# Side-chain swaps in an antibody Fv directed at a DUF4192 family protein

The target was a DUF4192 family protein from Micrococcales, possibly a single domain of it: MTFEDLPDTWAAQPLEDPGLAADVVDLLVGHADRLDGCLCLLLLDHDLRLVQPLMVAEVGPERDPWGAREGLLAVLAPLDIGGVLGARGRDGSVLLTDTDRQWHEMLLDVCRHAEVPLLGAYLATPGTVRAFPPPLGAFGDVAS

The starting Fv, numbered sequentially along each chain, was: VH: QVQLQQSGPELEKPGASVKISCKASGYNFTSLINNWVKQSHGKSLEWIGLIIPGFGFTSYNQKFRGKATLTVDKSSSTAYMDLLSLTSEDSAVYFCARLEQGPYYEEYWGSGTPVTVSS VL: DIELTQSPAIMSASPGEKVTMTCSASSSVSYIHWYQQKSGTSPKRWIYDTSNLASGVPGRFSGSGSGNSYSLTISSVEAEDDATYYCQQARLFLRTFGSGTKVEIK

Co-folded model of the target and the binder:
Amino acid sequence: MTFEDLPDTWAAQPLEDPGLAADVVDLLVGHADRLDGCLCLLLLDHDLRLVQPLMVAEVGPERDPWGAREGLLAVLAPLDIGGVLGARGRDGSVLLTDTDRQWHEMLLDVCRHAEVPLLGAYLATPGTVRAFPPPLGAFGDVAS
Amino acid sequence: QVQLQQSGPELEKPGASVKISCKASGYNFTSLINNWVKQSHGKSLEWIGLIIPGFGFTSYNQKFRGKATLTVDKSSSTAYMDLLSLTSEDSAVYFCARLEQGPYYEEYWGSGTPVTVSS
Amino acid sequence: DIELTQSPAIMSASPGEKVTMTCSASSSVSYIHWYQQKSGTSPKRWIYDTSNLASGVPGRFSGSGSGNSYSLTISSVEAEDDATYYCQQARLFLRTFGSGTKVEIK
Repeated sequence: MTFEDLPDTWAAQPLEDPGLAADVVDLLVGHADRLDGCLCLLLLDHDLRLVQPLMVAEVGPERDPWGAREGLLAVLAPLDIGGVLGARGRDGSVLLTDTDRQWHEMLLDVCRHAEVPLLGAYLATPGTVRAFPPPLGAFGDVAS
Repeated sequence: QVQLQQSGPELEKPGASVKISCKASGYNFTSLINNWVKQSHGKSLEWIGLIIPGFGFTSYNQKFRGKATLTVDKSSSTAYMDLLSLTSEDSAVYFCARLEQGPYYEEYWGSGTPVTVSS
Repeated sequence: DIELTQSPAIMSASPGEKVTMTCSASSSVSYIHWYQQKSGTSPKRWIYDTSNLASGVPGRFSGSGSGNSYSLTISSVEAEDDATYYCQQARLFLRTFGSGTKVEIK
């Protein structure tokens, strides 16, 4: 499925479907942003419709993922929203790196403390967009 | 107390670029959102976009994508806006502001930076 | 995407008169805010969530409305009310301002 297959009113559609969410990420995270590295958050209303993206460009491997935590938490905590979709854009293959996993963990942590649902997280590479694996790792809820 | 001090008036030629500054004091710069608003003479206020100073997340009004670029310098507690490829339609007063995110937060505005683009 | 159209664009009033201005939204919204801007100054939030007065705002001001139609009323204008009033809609961090109503006090 490509962005040309999206419904005519995709901006007004609830982003409950993972395939539709991935297609929206594919539309919004441009190729240049993937090549340079980026982090994107899609803020959704209580009907799970996209309201506003937040984006930071030129996020290379040298930038510490956890450096975004304090600022994002301060922004998200007071909001009355239905959820967030996250996207990490980078060059290279869809094979997850340790840095990719740290971005995902940071997003999970921020959304948990802000009491905002993280409805999905995606990796956007020049070739494709894929979802991050479910948040529970080898340790599950007992790890930590 | 919160203060937003903006840079002084700019006079530029068409095609030039200009960089406007907004220095914050009296609050934690990295935890607050910097907004920019345009006001053309005889016209209403237009929200340009925001930047979250810490990591640098931005969001723009689509009308201003490609025209305005928002950055921050954390060490000087200063937000910047670059306006590119100026035309006479960019002549306006530009405000930086901390716009409230709920009814209980006070809003703070800079005094505005006039930009005049003469053809 | 939402347009806010204010009417009238300019109005004159004498001290003591009641004035009302309107803000029409191109699609239904849940609430709007009002800003006051005096010449040469930055805007100040004046009324929030449709009807609540900001701190320090005189009781002669009121706001009302719902859906597509909102209004700001000054029950008995005073010279200090000479300003331009803007309605504003916010959706998260997205802000849309109305066209403005300039109130001139004679």

All structures and changes in binding described here were predicted, and none was measured.

## Trial 1. Heavy Thr58 to Leu

The first swap was heavy Thr58 to Leu, in CDR-H2. The threonine hydrogen-bonded to the backbone of Met55, on a target strand, through both its own backbone and its side chain. The swap appeared to leave predicted affinity far lower, and the starting design remained the incumbent, the best design so far. The variant could not be placed reliably on the target. Leucine has no hydroxyl, so it probably cost a bond that held the loop against the strand.

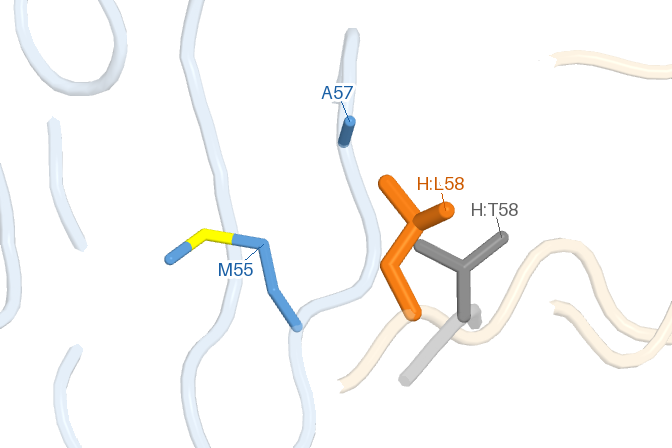
Heavy Thr58 to Leu near target Met55 and Ala57, with the old side chain in gray, the new one in orange and target residues in blue. Here and below, any dashes link polar atoms that lie close in one sampled model; a bond that most other predictions lack is treated as absent in the text.

## Trial 2. Heavy Ile52 to Ser and light Leu94 to Ser

Heavy Ile52, in CDR-H2, rested on the target's helical Val75, while light Leu94, in CDR-L3, lay against target Val51 and Gln52. Both became Ser. In the prediction, this form performed far worse than the incumbent, and its position on the target was uncertain. Two small polar residues presumably left hydrophobic surface uncovered, although the loss could not be divided between them.

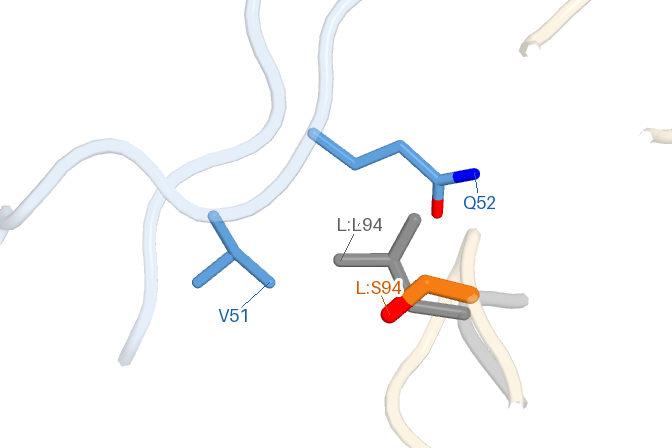
Light Leu94 to Ser beside target Val51 and Gln52, with the variant laid onto the earlier design's pose.

## Trial 3. Heavy Ser59 to Leu and light Leu92 to Asn

Heavy Ser59 to Leu was paired with light Leu92 to Asn. The serine hydrogen-bonded to target Gln52 and the backbone of Pro53, and the leucine nestled among target Leu43, Val51 and Ile81. The variant was predicted to bind far less strongly than the incumbent. No dependable binding geometry emerged. Either swap could have been responsible, since one removed a hydrogen-bonding hydroxyl and the other put an amide into a hydrophobic patch.

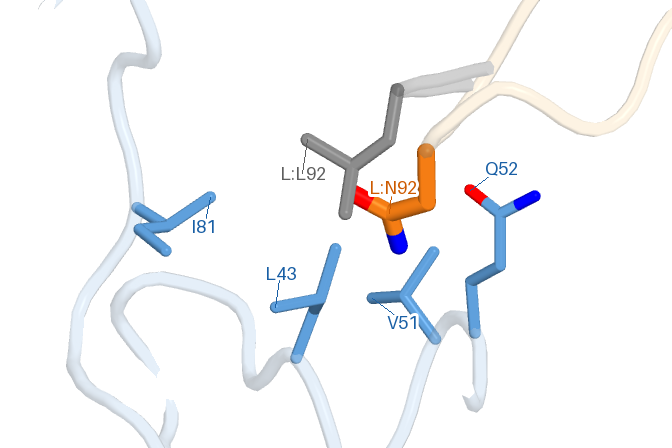
Light Leu92 to Asn among target Leu43, Val51, Gln52 and Ile81, superimposed on the earlier design's pose.

## Trial 4. Heavy Ile52 to Val

Heavy Ile52 to Val took one carbon from the side chain resting on target Val75. This swap was expected to weaken the complex greatly. The valine still reached Val75 and also met target Gly71, so the contacts did not explain the loss. The full shape of isoleucine may have been needed to fill the space beside the helix.

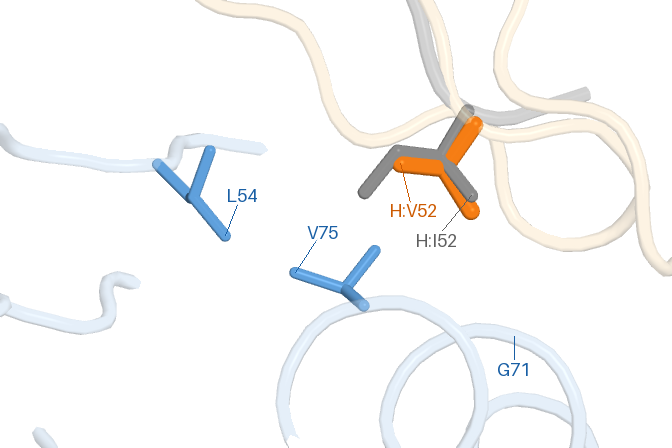
Heavy Ile52 to Val with target Leu54, Gly71 and Val75.

## Trial 5. Light Ala90 to Ser

Light Ala90 to Ser altered a CDR-L3 residue that had no lasting contact with the target. Computed affinity came out far lower than the incumbent's. The serine made no lasting contact either, leaving no direct explanation. Its hydroxyl may have disturbed the loop just ahead of light residues 91 to 94, which all engaged the target.

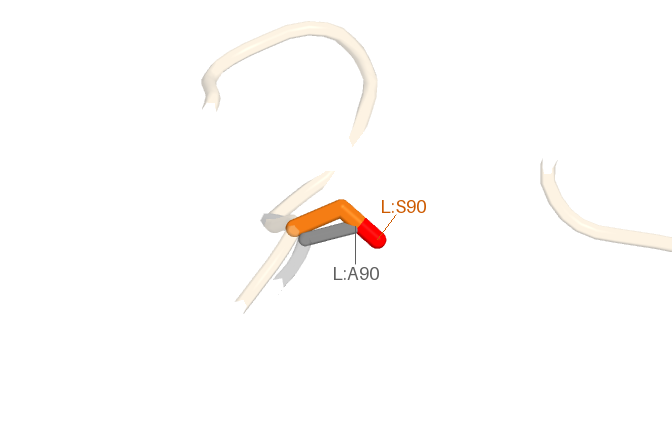
Light Ala90 to Ser, with no target residue close enough to be drawn.

## Trial 6. Heavy Gly56 to Tyr and light Leu92 to Thr

Heavy Gly56 to Tyr was combined with light Leu92 to Thr. The glycine, in CDR-H2, only grazed target Met55 and Val56, whereas the leucine covered target Leu43, Val51 and Ile81. Against the target, the modelled variant fared far worse than the incumbent and had no trustworthy placement. The tyrosine may have crowded its loop, or the shorter, more polar threonine may have covered the patch poorly.

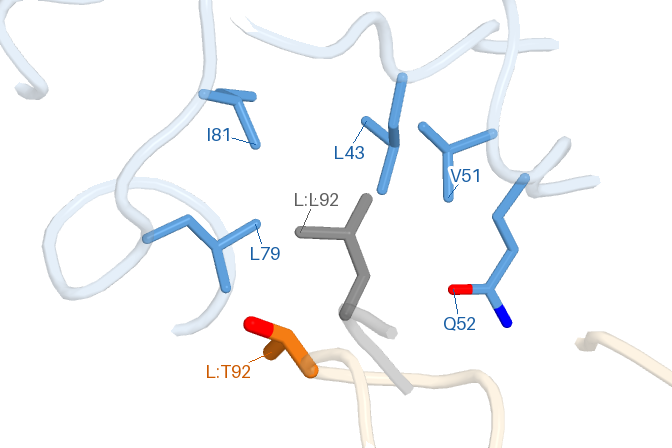
Light Leu92 to Thr near target Leu43, Val51, Gln52, Leu79 and Ile81, overlaid on the earlier design's pose.

## Trial 7. Light Phe93 to Leu

Light Phe93 to Leu changed a CDR-L3 residue that touched target Leu43, Gln52, Val75 and Leu79 and formed a backbone hydrogen bond to Gln52. The variant was predicted to bind more strongly than the incumbent and replaced it, so light Leu93 was carried forward. The leucine kept all these interactions except the one with Leu43. Elsewhere, heavy Ile52 gained contact with target Gly71, and heavy Ser59 stopped packing against Gln52 while still hydrogen-bonding to it. A smaller, more flexible hydrophobic side chain probably settled between the target's strand and helix more easily than a rigid ring.

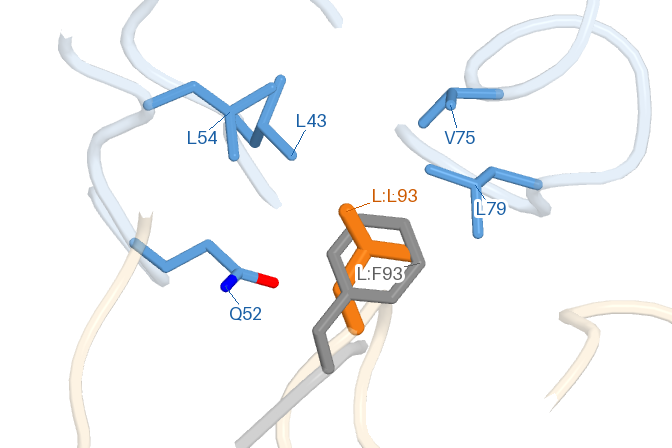
Light Phe93 to Leu among target Leu43, Gln52, Leu54, Val75 and Leu79.

## Trial 8. Heavy Ile52 to Leu and heavy Phe57 to Tyr

Heavy Ile52 to Leu and heavy Phe57 to Tyr both fell in CDR-H2. The isoleucine lay against target Gly71 and Val75, and the phenylalanine sat in a pocket lined by target Leu39, Leu41, Leu54, Met55, Val56 and Leu72. Together the swaps were expected to weaken the complex severely. How the variant would sit on the target remained unclear. Altered branching at heavy position 52 and a hydroxyl in the nonpolar pocket were both plausible causes.

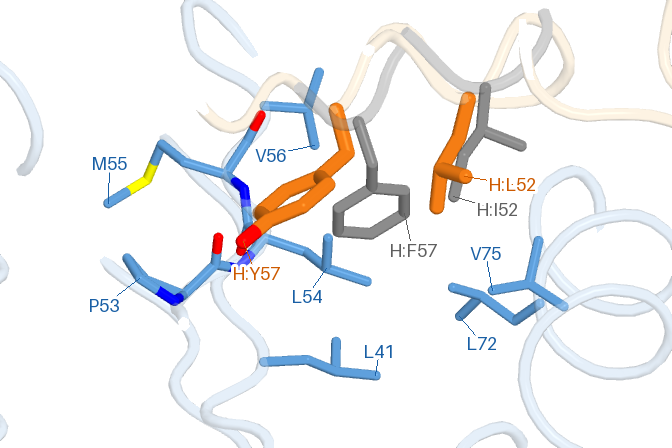
Heavy Phe57 to Tyr and heavy Ile52 to Leu, laid onto the earlier design's pose, with target Leu41, Pro53, Leu54, Met55, Val56, Leu72 and Val75.

## Trial 9. Heavy Gly54 to Ser and heavy Tyr104 to Pro

Heavy Gly54 to Ser, in CDR-H2, accompanied heavy Tyr104 to Pro, in CDR-H3. Neither original residue touched the target consistently. The pair appeared to leave predicted affinity higher, and both swaps were kept in the new incumbent. The serine just brushed target Gly71, the proline formed no persistent contact, and heavy Ile52 lost its contact with Gly71. These small shifts did not account for the gain. Both swaps restrict backbone freedom and may have steadied their loops, but neither could be credited alone.

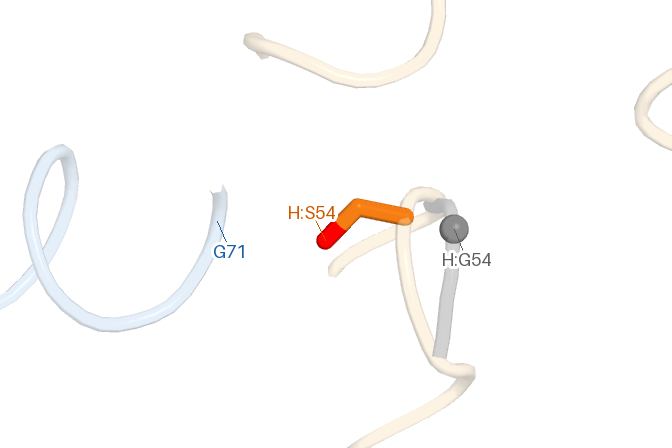
Heavy Gly54 to Ser beside target Gly71.

## Trial 10. Heavy Phe57 to Tyr

Heavy Phe57 to Tyr was next made alone, adding a hydroxyl to the ring in the target's hydrophobic pocket. This form was predicted to perform far worse than the incumbent. Again no credible pose was found. The swap was therefore damaging by itself and could have sufficed for the result of trial 8. The pocket probably offered the hydroxyl too little room or no hydrogen-bonding partner.

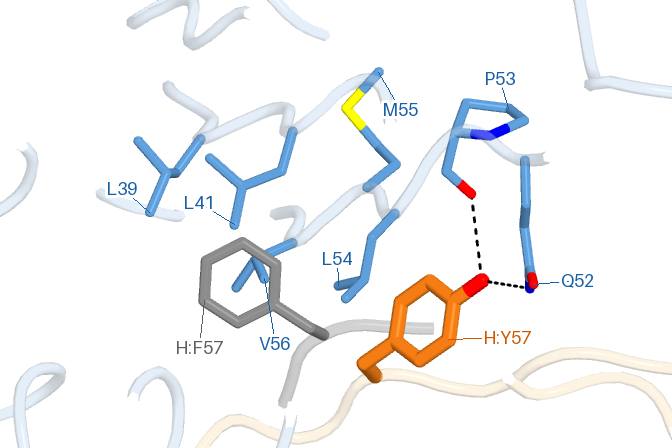
Heavy Phe57 to Tyr with target Leu39, Leu41 and the stretch from Gln52 to Val56.

## Trial 11. Heavy Gly56 to Leu

Heavy Gly56 to Leu placed a side chain where the glycine had only skimmed target Met55 and Val56. The variant seemed, by computation, to bind far less strongly than the incumbent. The leucine made only glancing contact with those residues and target Arg63, while light Leu93 gained contact with target Leu54. Nothing here explained so large a loss. The turn between heavy Phe55 and Phe57 may have required glycine's backbone freedom, which would also fit the result with tyrosine in trial 6.

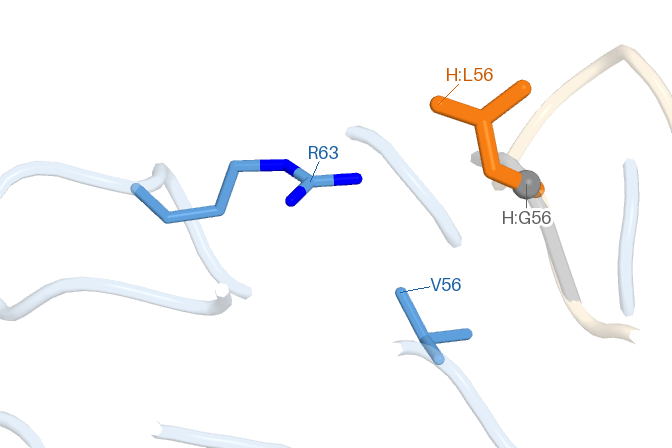
Heavy Gly56 to Leu near target Val56 and Arg63.

## Trial 12. Heavy Phe57 to Ile and light Leu92 to Arg

Heavy Phe57 to Ile, in the hydrophobic pocket, was joined by light Leu92 to Arg, on the patch formed by target Leu43, Val51 and Ile81. The combination was expected to weaken the complex greatly. The isoleucine retained target Leu54, Val56 and Leu72 but lost Leu39, Leu41 and Met55. The arginine left its patch and only skirted target Asp45 and Leu79. Light Arg91 lost its salt bridge to Asp45 and its contact with Val51, and heavy Gln101 parted from Leu79.

Heavy Ile33, Ile52 and Tyr60 formed new interactions with target Ala74, Gly71 and Gln52, respectively, which evidently did not compensate. The swaps probably loosened two hydrophobic anchors at once.

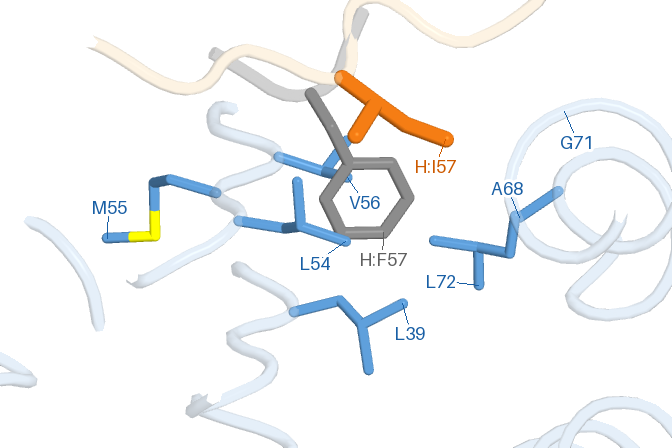
Heavy Phe57 to Ile among target Leu39, Leu54, Met55, Val56, Ala68, Gly71 and Leu72.

## Trial 13. Heavy Ile52 to Phe

Heavy Ile52 to Phe enlarged the side chain lying on target Val75. Predicted affinity fell far below the incumbent's. The ring reached target Leu54 as well as Val75, and heavy Ser59 again lay against target Gln52. However, heavy Ile33 and light Leu93 both lost Val75, and heavy Phe55 lost its backbone hydrogen bond to target Arg63. The ring probably displaced its neighbours. Taken with the valine result, this suggested a space closely matched to isoleucine.

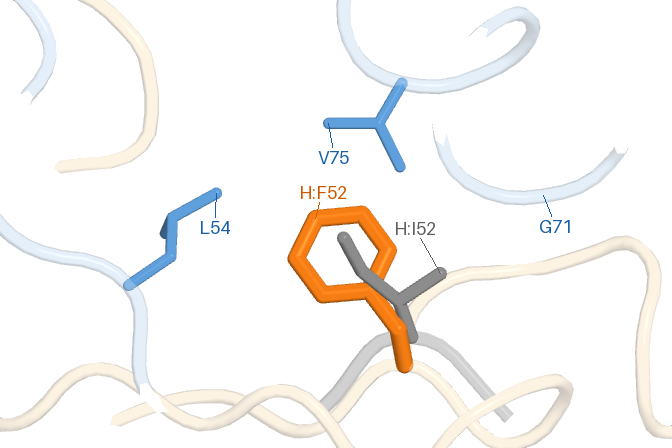
Heavy Ile52 to Phe with target Leu54, Gly71 and Val75.

## Trial 14. Heavy Phe57 to Ile

Heavy Phe57 to Ile, replacing the ring in the target's pocket, was now made with light Leu92 intact. The modelled variant performed worse than the incumbent and was not kept. The isoleucine touched target Leu54, Val56, Gly71 and Leu72, and heavy Gln62 picked up target Glu4, but Leu39, Leu41 and Met55 were again out of reach. Isoleucine thus seemed to suit the pocket's chemistry without filling it. The loss was milder than in trial 12, implying that light Leu92 to Arg had added a cost of its own.

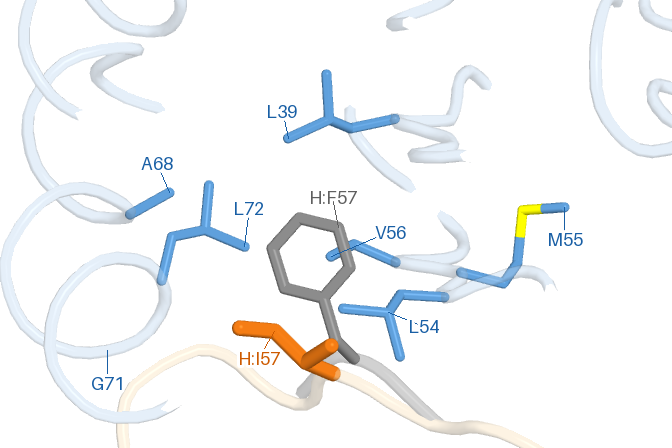
Heavy Phe57 to Ile as a single swap, with target Leu39, Leu54, Met55, Val56, Ala68, Gly71 and Leu72.

## Trial 15. Heavy Ser54 to Leu

Heavy Ser54 to Leu enlarged a residue that had just brushed target Gly71. The variant was predicted to bind less strongly than the incumbent, which was retained. The leucine pressed against target Glu70 and Gly71, while neighbouring heavy Phe55 lost its backbone hydrogen bond to target Arg63. The added bulk may have nudged CDR-H2 away from its favoured position.

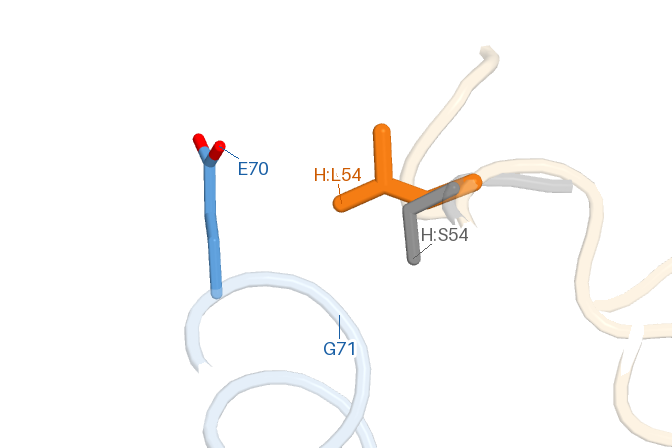
Heavy Ser54 to Leu beside target Glu70 and Gly71.

## The resulting design and what the target favoured

The best design overall carried light Phe93 to Leu, heavy Gly54 to Ser and heavy Tyr104 to Pro. It was predicted to bind far better than the starting Fv, and its interface was modelled with confidence.

Its sequence was: VH: QVQLQQSGPELEKPGASVKISCKASGYNFTSLINNWVKQSHGKSLEWIGLIIPSFGFTSYNQKFRGKATLTVDKSSSTAYMDLLSLTSEDSAVYFCARLEQGPPYEEYWGSGTPVTVSS VL: DIELTQSPAIMSASPGEKVTMTCSASSSVSYIHWYQQKSGTSPKRWIYDTSNLASGVPGRFSGSGSGNSYSLTISSVEAEDDATYYCQQARLLLRTFGSGTKVEIK

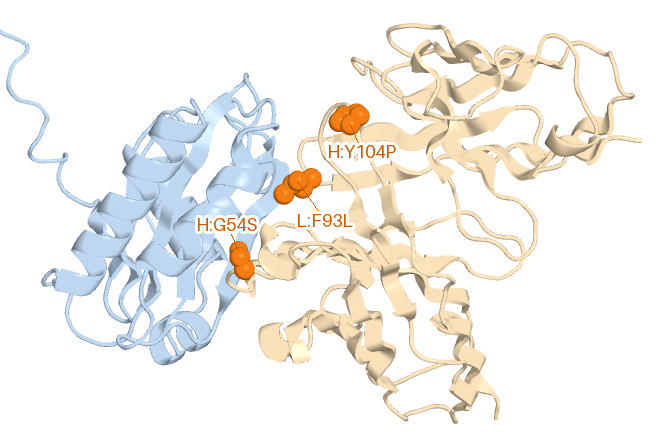
The whole final complex, with the target in pale blue, the binder in pale orange and the side chains that differ from the start as orange spheres.

The predictions favoured closely fitted hydrophobic side chains on either side of the target strand running from Val51 to Val56. In CDR-H2, these were phenylalanine at heavy 57, in the pocket reaching to target Leu39 and Leu41, and isoleucine at heavy 52, on target Val75. Heavy Phe55, never varied, covered target Val56, Arg63, Gly67 and Ala68. In CDR-L3, leucine was preferred to phenylalanine at light 93. Leucines also persisted at light 92 and 94, although their replacements were tested only in pairs.

Polar groups were favoured where they had partners. Heavy Thr58 bonded to the backbone of target Met55, heavy Ser59 to target Gln52 and Pro53, and the backbones of light Leu93 and Leu94 to Gln52. Light Arg91, also unvaried, formed a salt bridge with target Asp45. Small residues suited heavy 54, heavy 56 and light 90, which ended as serine, glycine and alanine, and proline at heavy 104 was supported only together with heavy Ser54.

The predictions argued against a hydroxyl or a shorter side chain at heavy 57, a smaller or larger residue at heavy 52, loss of the hydroxyl at heavy 58, polar or charged groups at light 92, serine at light 90, and bulk at heavy 54 or 56. Added contacts did not by themselves improve predicted binding, which seemed to depend more on preserving the fit of both loops.